Scientist: What is the target?

Colleague: A HAD hydrolase-like protein from Escherichia coli. The site is a mostly helical surface with an adjoining loop, and the binder is an antibody Fv.

Scientist: The target sequence is: MIFNAKGFLFDMDGTLVDSTAVVESVWRDFCAEYGLDTQAVIAYAHGRQTIDTLTHFIGAGEKTNKIAASLEEVEINTTEGVTEVKGAAALLSKLPPDSWALVTSAGRMLAENRMKAANLPLPIVMVCAEDVMTGKPSPEGYIKAALALGLEPGMRRQ

The starting binder is: VH: QVQLQESGPGLVKPSETLSLTCAVSGYTMGPLQLLGWIRQPPGKGLEWIGSITRSGITSYNPSLKSRVTISVDTSKNQFSLKLSSVTAADTAVYYCAGLSLLRHAIENWGQGTLVTVSS VL: QSVLTQPPSVSAAPGQKVTISCSGSSSKFEKEDVSWYQQLPGTAPKLLIYDNDERPSGIPDRFSGSKSGTSATLGITGLQTGDEADYYCGTSEGSYSFVFGGGTKLEIK

Folding the sequences together gives this model.
């Protein structure tokens, strides 16, 4: 039997899960407190880690780290309104669990909570914010996920 | 300007349920705000009762948790407290409060309402 | 979880300064942010200090806060007779929980 290890690498937010209302509401509250342009912050934040967005707009530091932790805790605990992107569940139900991976700027707990809130399965391979040295737009996460799925000539099945 | 106003009966009989409502005005509650209840027995200190997010996530003082229910009605910008099985020890001024998840502090306080538990 | 311990009372003359301490019983207290509240007689409390040392708009700079290890301190300089009140420390254990200290009565002679 010949195996050709083909797989899919999915982003979570905007690809499988729609959390737009929650994420934008959180940034709107933050921007109101800090006197920042909500549209500019939301546009920059898409696909990025929370700490990277905050560092860009308010600078690095211990208080910025505390703010990032607070925003992330609220997002972890806010699953109301999180839904699948149309067709995501149907697509994933047709894929073997070892044929696809999640690559996300979210932390692992947030990613798991959002997938569950959207009634989507978890893949065997998840590359989250904790798993990379450099977040998106770096290709590091996608490369790590592809290697874990065995998507190269010479990669072995486990 | 944010305003918080408590309402409810000022007298409750022992073993019954204390029920209060807080009306919030001056802005719509966002996800980075909590609403909470705090009480102060006459001549004593402040005691946090519990808090609730816009989405309904609650946290309660462990000493009261078995008797406390806090709920929110976002369509009315209101939230409520129910404290079951009251005794004279539950006589206090009850405050509703606005808490900030960014500042981890109580930024806004209602004027308080005295609830007396008496036969 | 945490117990916050404050002295029951402090006193000083007008124009002097005073400090009020707040000690946490939990090892988690070192990582927690402390807030301070003033309660004038017959009124609701008011926020004086958040994030250990930050003042909300409208709080004069004669009110200050600090935190070191297991202890937090509220400082009040240039004491005025209108400062006679009860003062409470508070902390949020996790994002959704809160606890108050027992309170300190400030008396102005």

How should I read the results?

Colleague: All structures and outcomes here are computed, not measured in a laboratory. Numbering runs sequentially along each chain. Binder residues carry VH or VL, and the rest belong to the target.

Scientist: In the first round, do VH G30A with VL N52Q and D53E outperform the starting design, our reference?

Colleague: No, they are predicted to underperform. VL Asp53 originally forms a salt bridge with Lys63, while VH Gly30 grazes Asp29 and VL Asn52 grazes Lys66. The variant has no reliable placement, so the cause is unclear. The reference stays.

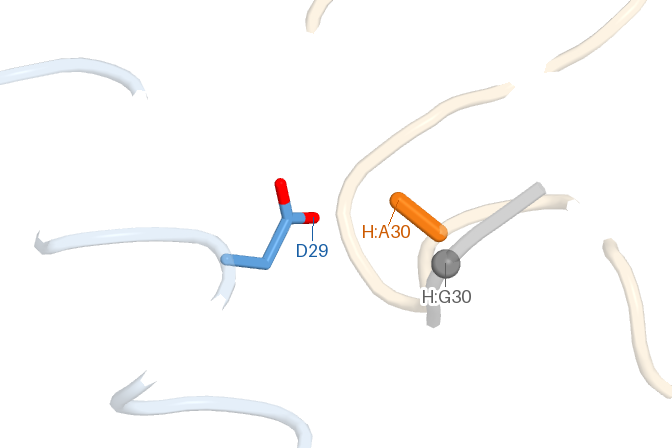
VH G30A beside Asp29, with the old side chain gray, the new one orange and target residues blue. Dashes in these pictures mark polar contacts in a single prediction; the text follows the consensus of the predictions, so the two can differ.

Scientist: After VH P31L and S55E, how well does it bind?

Colleague: Probably better, so this becomes the reference. In CDR-H1, VH Leu31 keeps proline's contacts with Ser25 and Val26 and reaches Thr78. Unlike proline, it has a backbone NH, and it takes over from VH Leu32 in hydrogen bonding to Asp29. VH Glu55 only brushes Thr78, so the leucine seems the likelier contributor.

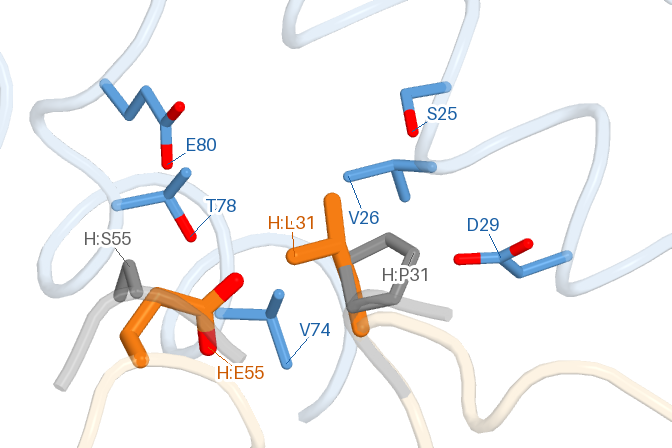
VH P31L and S55E with Ser25, Val26, Asp29, Thr78 and Glu80.

Scientist: Are VH R54Y and L102F with VL Y96L predicted to strengthen binding?

Colleague: No, it appears far weaker, and no dependable pose emerges. In the reference, VH Leu102 of CDR-H3 nestles against Phe30, Glu33, Tyr34 and Leu71, where a ring may be too bulky. But VL Tyr96 also gives up the hydroxyl suited to bonding with Asn77.

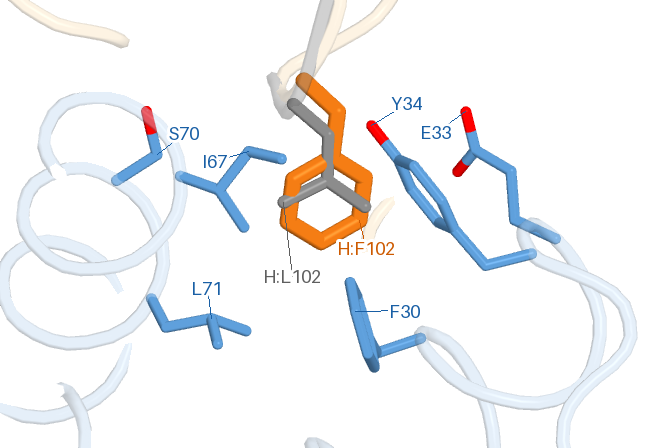
VH L102F among Phe30, Glu33, Tyr34 and Leu71.

Scientist: Do VH L31F and VL Y96Q sacrifice binding strength?

Colleague: Yes, predicted strength drops. VH Phe31 keeps leucine's contacts, while VL Gln96 loses the hydrogen bond to Asn77. That loss may be the cost, and a new salt bridge from VH Arg54 to Glu80 does not rescue the variant.

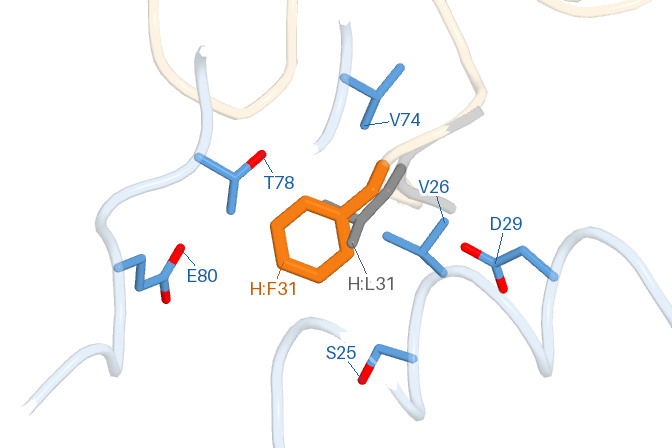
VH L31F against Ser25, Val26, Asp29 and Thr78.

Scientist: Does VH R54H with L102F bind less well than the reference?

Colleague: Yes, far less well in the prediction, with no trustworthy pose even though VL Tyr96 remains. VH Arg54 has no steady partner in the reference, so suspicion falls on VH Phe102, although both of its variants also replace that arginine.

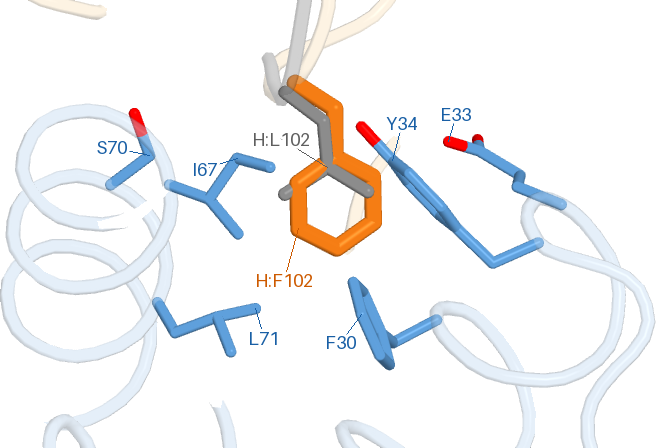
VH L102F near Phe30, Tyr34, Ile67 and Leu71.

Scientist: Could VH E55H, I57S and L102E cost some grip?

Colleague: Yes, the predicted grip loosens greatly, and the placement is uncertain. VH Glu102 would bring charge to a largely hydrophobic patch beside the acidic Glu33. VH Ser57 also shortens the side chain resting on Asn77, so blame may be shared.

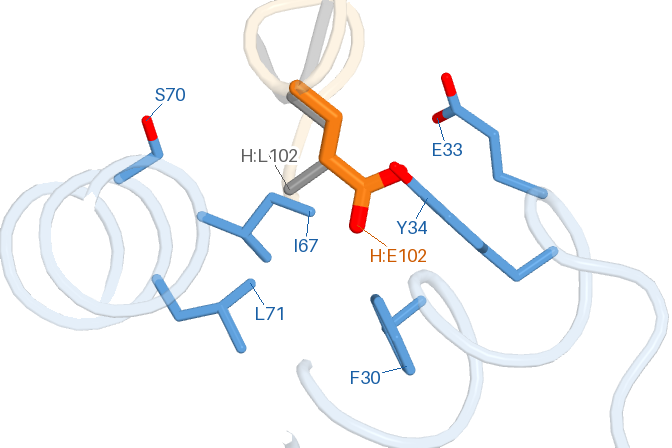
VH L102E, overlaid on the earlier design's pose, with Phe30, Glu33, Tyr34 and Leu71.

Scientist: Do VH S100G and VL S95N outperform the reference?

Colleague: No, they are predicted to perform alike. VH Gly100 loses serine's hydrogen bond to Glu33, while VL Asn95 keeps the bond to Glu73 and adds one to Ser70. The effects may cancel. The reference is unchanged.

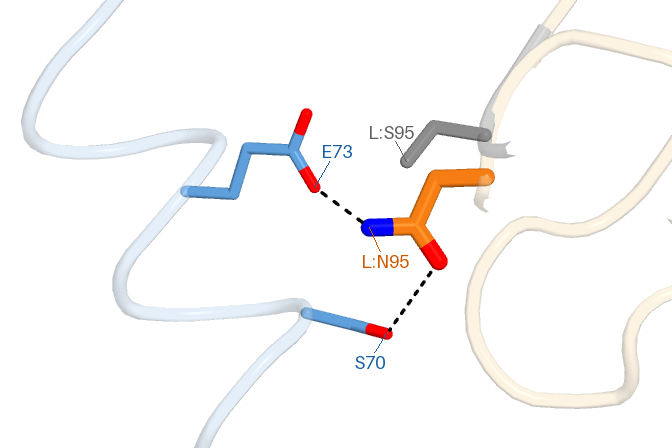
VL S95N with Ser70 and Glu73.

Scientist: How well does it bind after VH L101I and VL E32L?

Colleague: Probably better, and both carry forward. VH Ile101 trades a backbone hydrogen bond to Ser70 for contact with Val74, a good match for a branched hydrophobic side chain. VH Glu55 settles against Thr78, and VH Arg103 bonds to the backbone of Glu33. VL position 32 has no steady contact either way, but its contribution cannot be excluded.

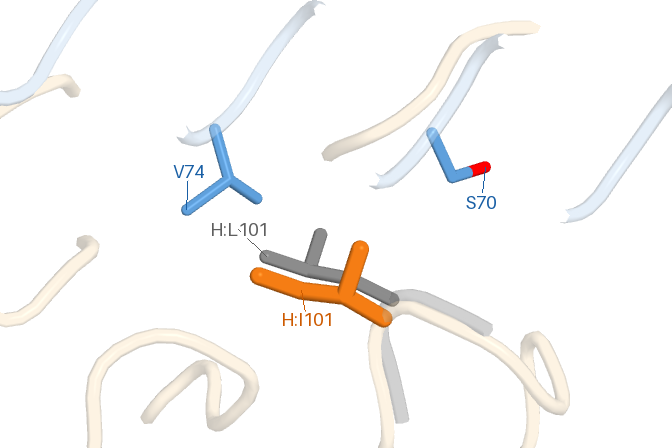
VH L101I with Ser70 and Val74.

Scientist: Are VH L102V and H104G with VL K31D predicted to bind more strongly?

Colleague: Yes, they appear to, making a new reference. VH Val102 leaves Phe30, Tyr34 and Leu71, stays against Ile67 and gains a backbone hydrogen bond to Lys63. VH Gly104 loses only a glancing touch on Ser70. VL Asp31 keeps the backbone bond to Lys66, and its charge may suit the nearby lysines, despite lying close to Glu62. The smaller VH residues might let the loop sit better, but no replacement is isolated.

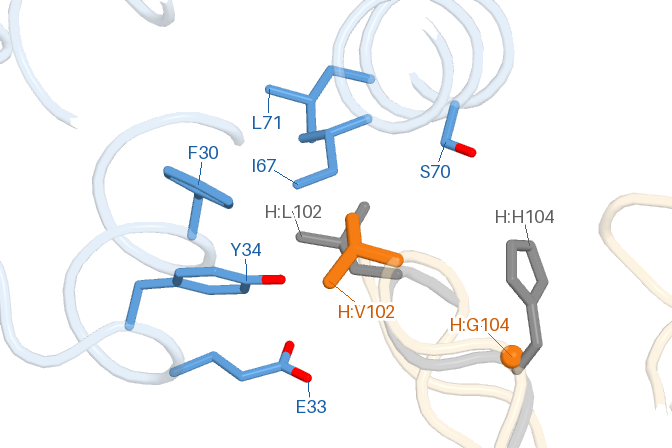
VH L102V and H104G with Phe30, Tyr34, Ile67, Ser70 and Leu71.

Scientist: Do VH G30N and I57V sacrifice strength?

Colleague: No, predicted strength is preserved, without a gain to carry forward. VH Asn30 lies more fully against Asp29, and VH Val57 still meets Asn77, so isoleucine's extra carbon seems dispensable.

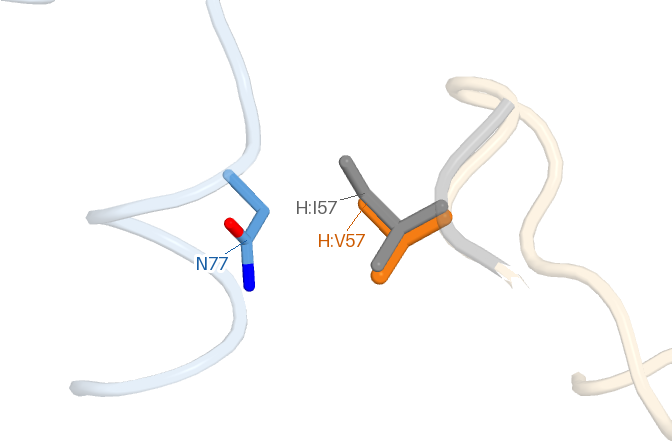
VH I57V beside Asn77.

Scientist: Does VH V102R with VL L32F bind less well?

Colleague: Yes, the prediction is far worse and gives no credible pose. Arginine would put a long, charged side chain where VH Val102 meets Ile67 and Lys63. VL Leu32 only skims Lys66, though a ring there could also interfere.

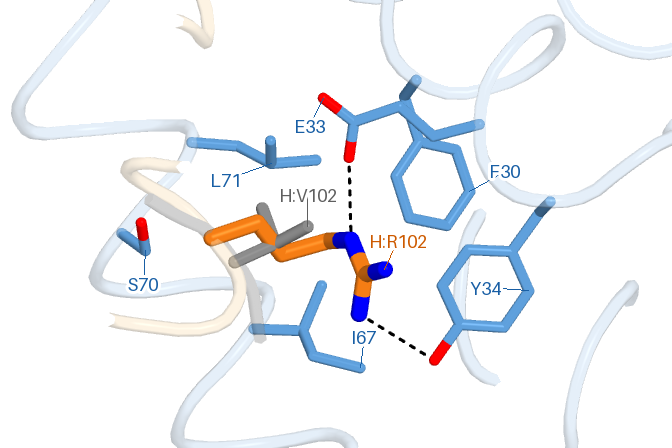
VH V102R near Phe30, Glu33, Tyr34 and Ile67.

Scientist: Could VH L31F and L32H with VL D31L loosen the grip?

Colleague: Yes, sharply in the model, leaving the pose unresolved. VH Leu32 sits against Asp29, Phe30, Leu71 and Val74, a mostly oily patch that may not welcome a polar histidine. VH Phe31 kept its contacts earlier, but neither it nor the lost VL aspartate is cleared.

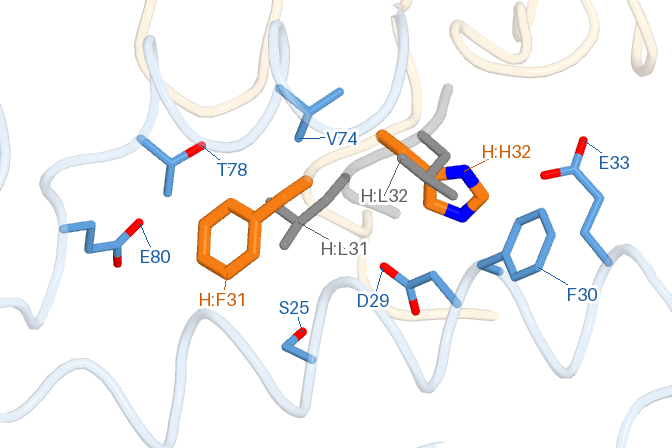
VH L31F and L32H with Ser25, Asp29, Phe30, Val74 and Thr78.

Scientist: Do VH R54K and E107K outperform the reference?

Colleague: No, their predicted binding is similar, so the reference holds. VH Lys107 turns a repulsion with Glu33 into a salt bridge, and VH Arg103 gains contact with Tyr34. However, VH Ile101 loses Val74, and VH Lys54 lacks arginine's faint touch on Glu80. Those losses may offset the better charge pairing.

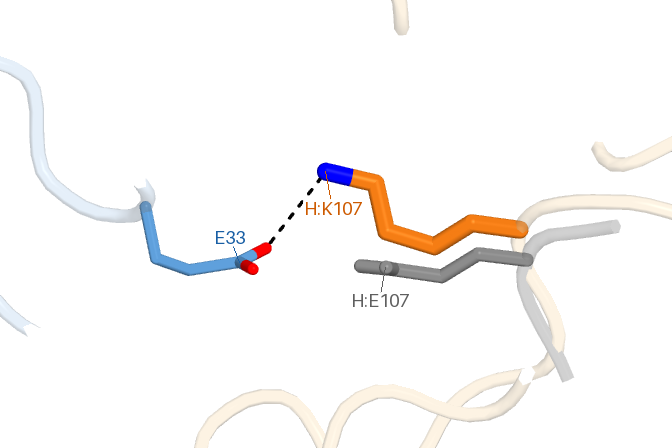
VH E107K beside Glu33.

Scientist: And how well does it bind after VH E55G and VL S95L?

Colleague: Probably about as well as before, and neither is kept. VH Gly55 sheds both the Thr78 contact and the repulsion from Glu80. VL Leu95 exchanges a hydrogen bond to Glu73 for nonpolar contact with Ser70 and Glu73. Each looks like a roughly even trade.

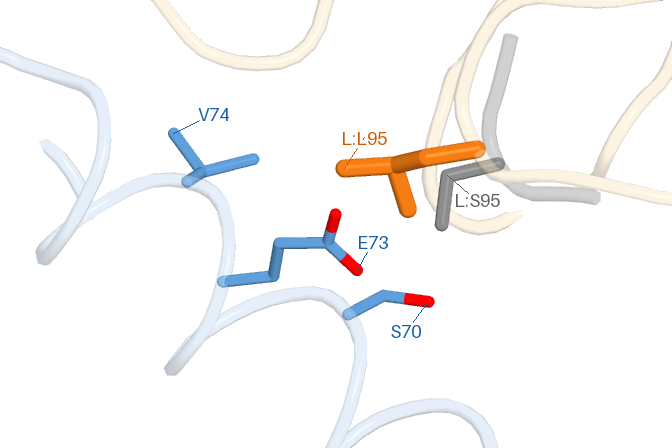
VL S95L with Ser70, Glu73 and Val74.

Scientist: Are VH S100G and VL D33T predicted to bind more strongly?

Colleague: No, binding appears weaker. VL Asp33 in CDR-L1 forms salt bridges with Lys63 and Lys66, whereas neutral threonine merely brushes Lys66. VH Gly100 again loses Glu33, but it was tolerated in an earlier combination, so the missing charge is the likelier cause.

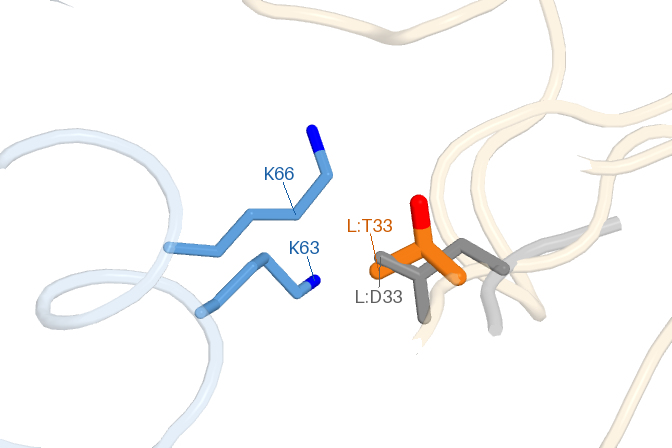
VL D33T with Lys63 and Lys66.

Scientist: Do VH L32D and VL D31N sacrifice strength?

Colleague: Yes, predicted strength falls steeply, with no convincing placement. VH Asp32 would bury a charge against Phe30, Leu71 and Val74, next to the acidic Asp29. That seems more disruptive than the VL amide, although both variants at VH position 32 also remove VL Asp31.

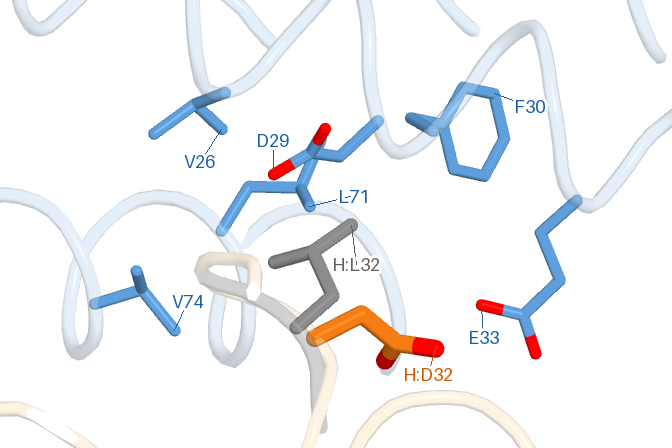
VH L32D, overlaid on the earlier design's pose, with Asp29, Phe30, Leu71 and Val74.

Scientist: Which design is best overall?

Colleague: The reference from round nine, carrying VH P31L, S55E, L101I, L102V and H104G with VL K31D and E32L. It is predicted to bind far better than the start, with moderate confidence in its interface.

Its sequence is: VH: QVQLQESGPGLVKPSETLSLTCAVSGYTMGLLQLLGWIRQPPGKGLEWIGSITREGITSYNPSLKSRVTISVDTSKNQFSLKLSSVTAADTAVYYCAGLSIVRGAIENWGQGTLVTVSS VL: QSVLTQPPSVSAAPGQKVTISCSGSSSKFEDLDVSWYQQLPGTAPKLLIYDNDERPSGIPDRFSGSKSGTSATLGITGLQTGDEADYYCGTSEGSYSFVFGGGTKLEIK

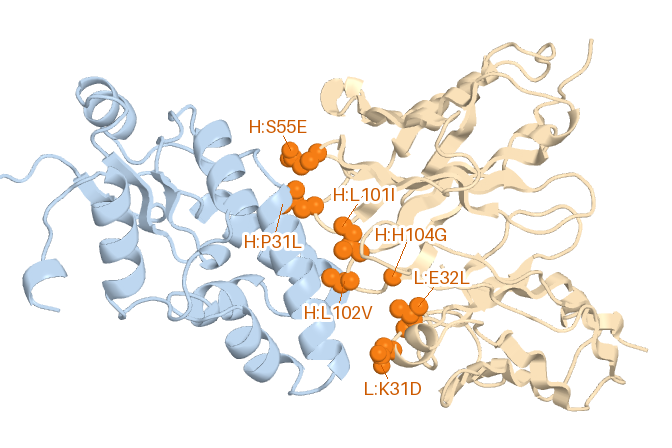
The final complex, with the target pale blue, the binder pale orange and side chains that differ from the start as orange spheres.

Scientist: So what does this target want from a binder?

Colleague: The predictions favor aliphatic side chains at the center: VH Leu31 against Val26 and Thr78, VH Leu32 against Phe30 and Leu71, VH Ile101 against Val74, and a compact VH Val102 against Ile67. Around them, they favor VL Asp33 and Asp51 facing the Lys63 and Lys66 patch, VH Arg103 paired with Glu33, and VL Tyr96 bonding to Asn77. VL position 95 seems permissive. They argue against polar or charged residues at VH position 32, rings or charges at VH position 102, and neutralizing VL Asp33. Since replacements always came in groups, these preferences remain inferences.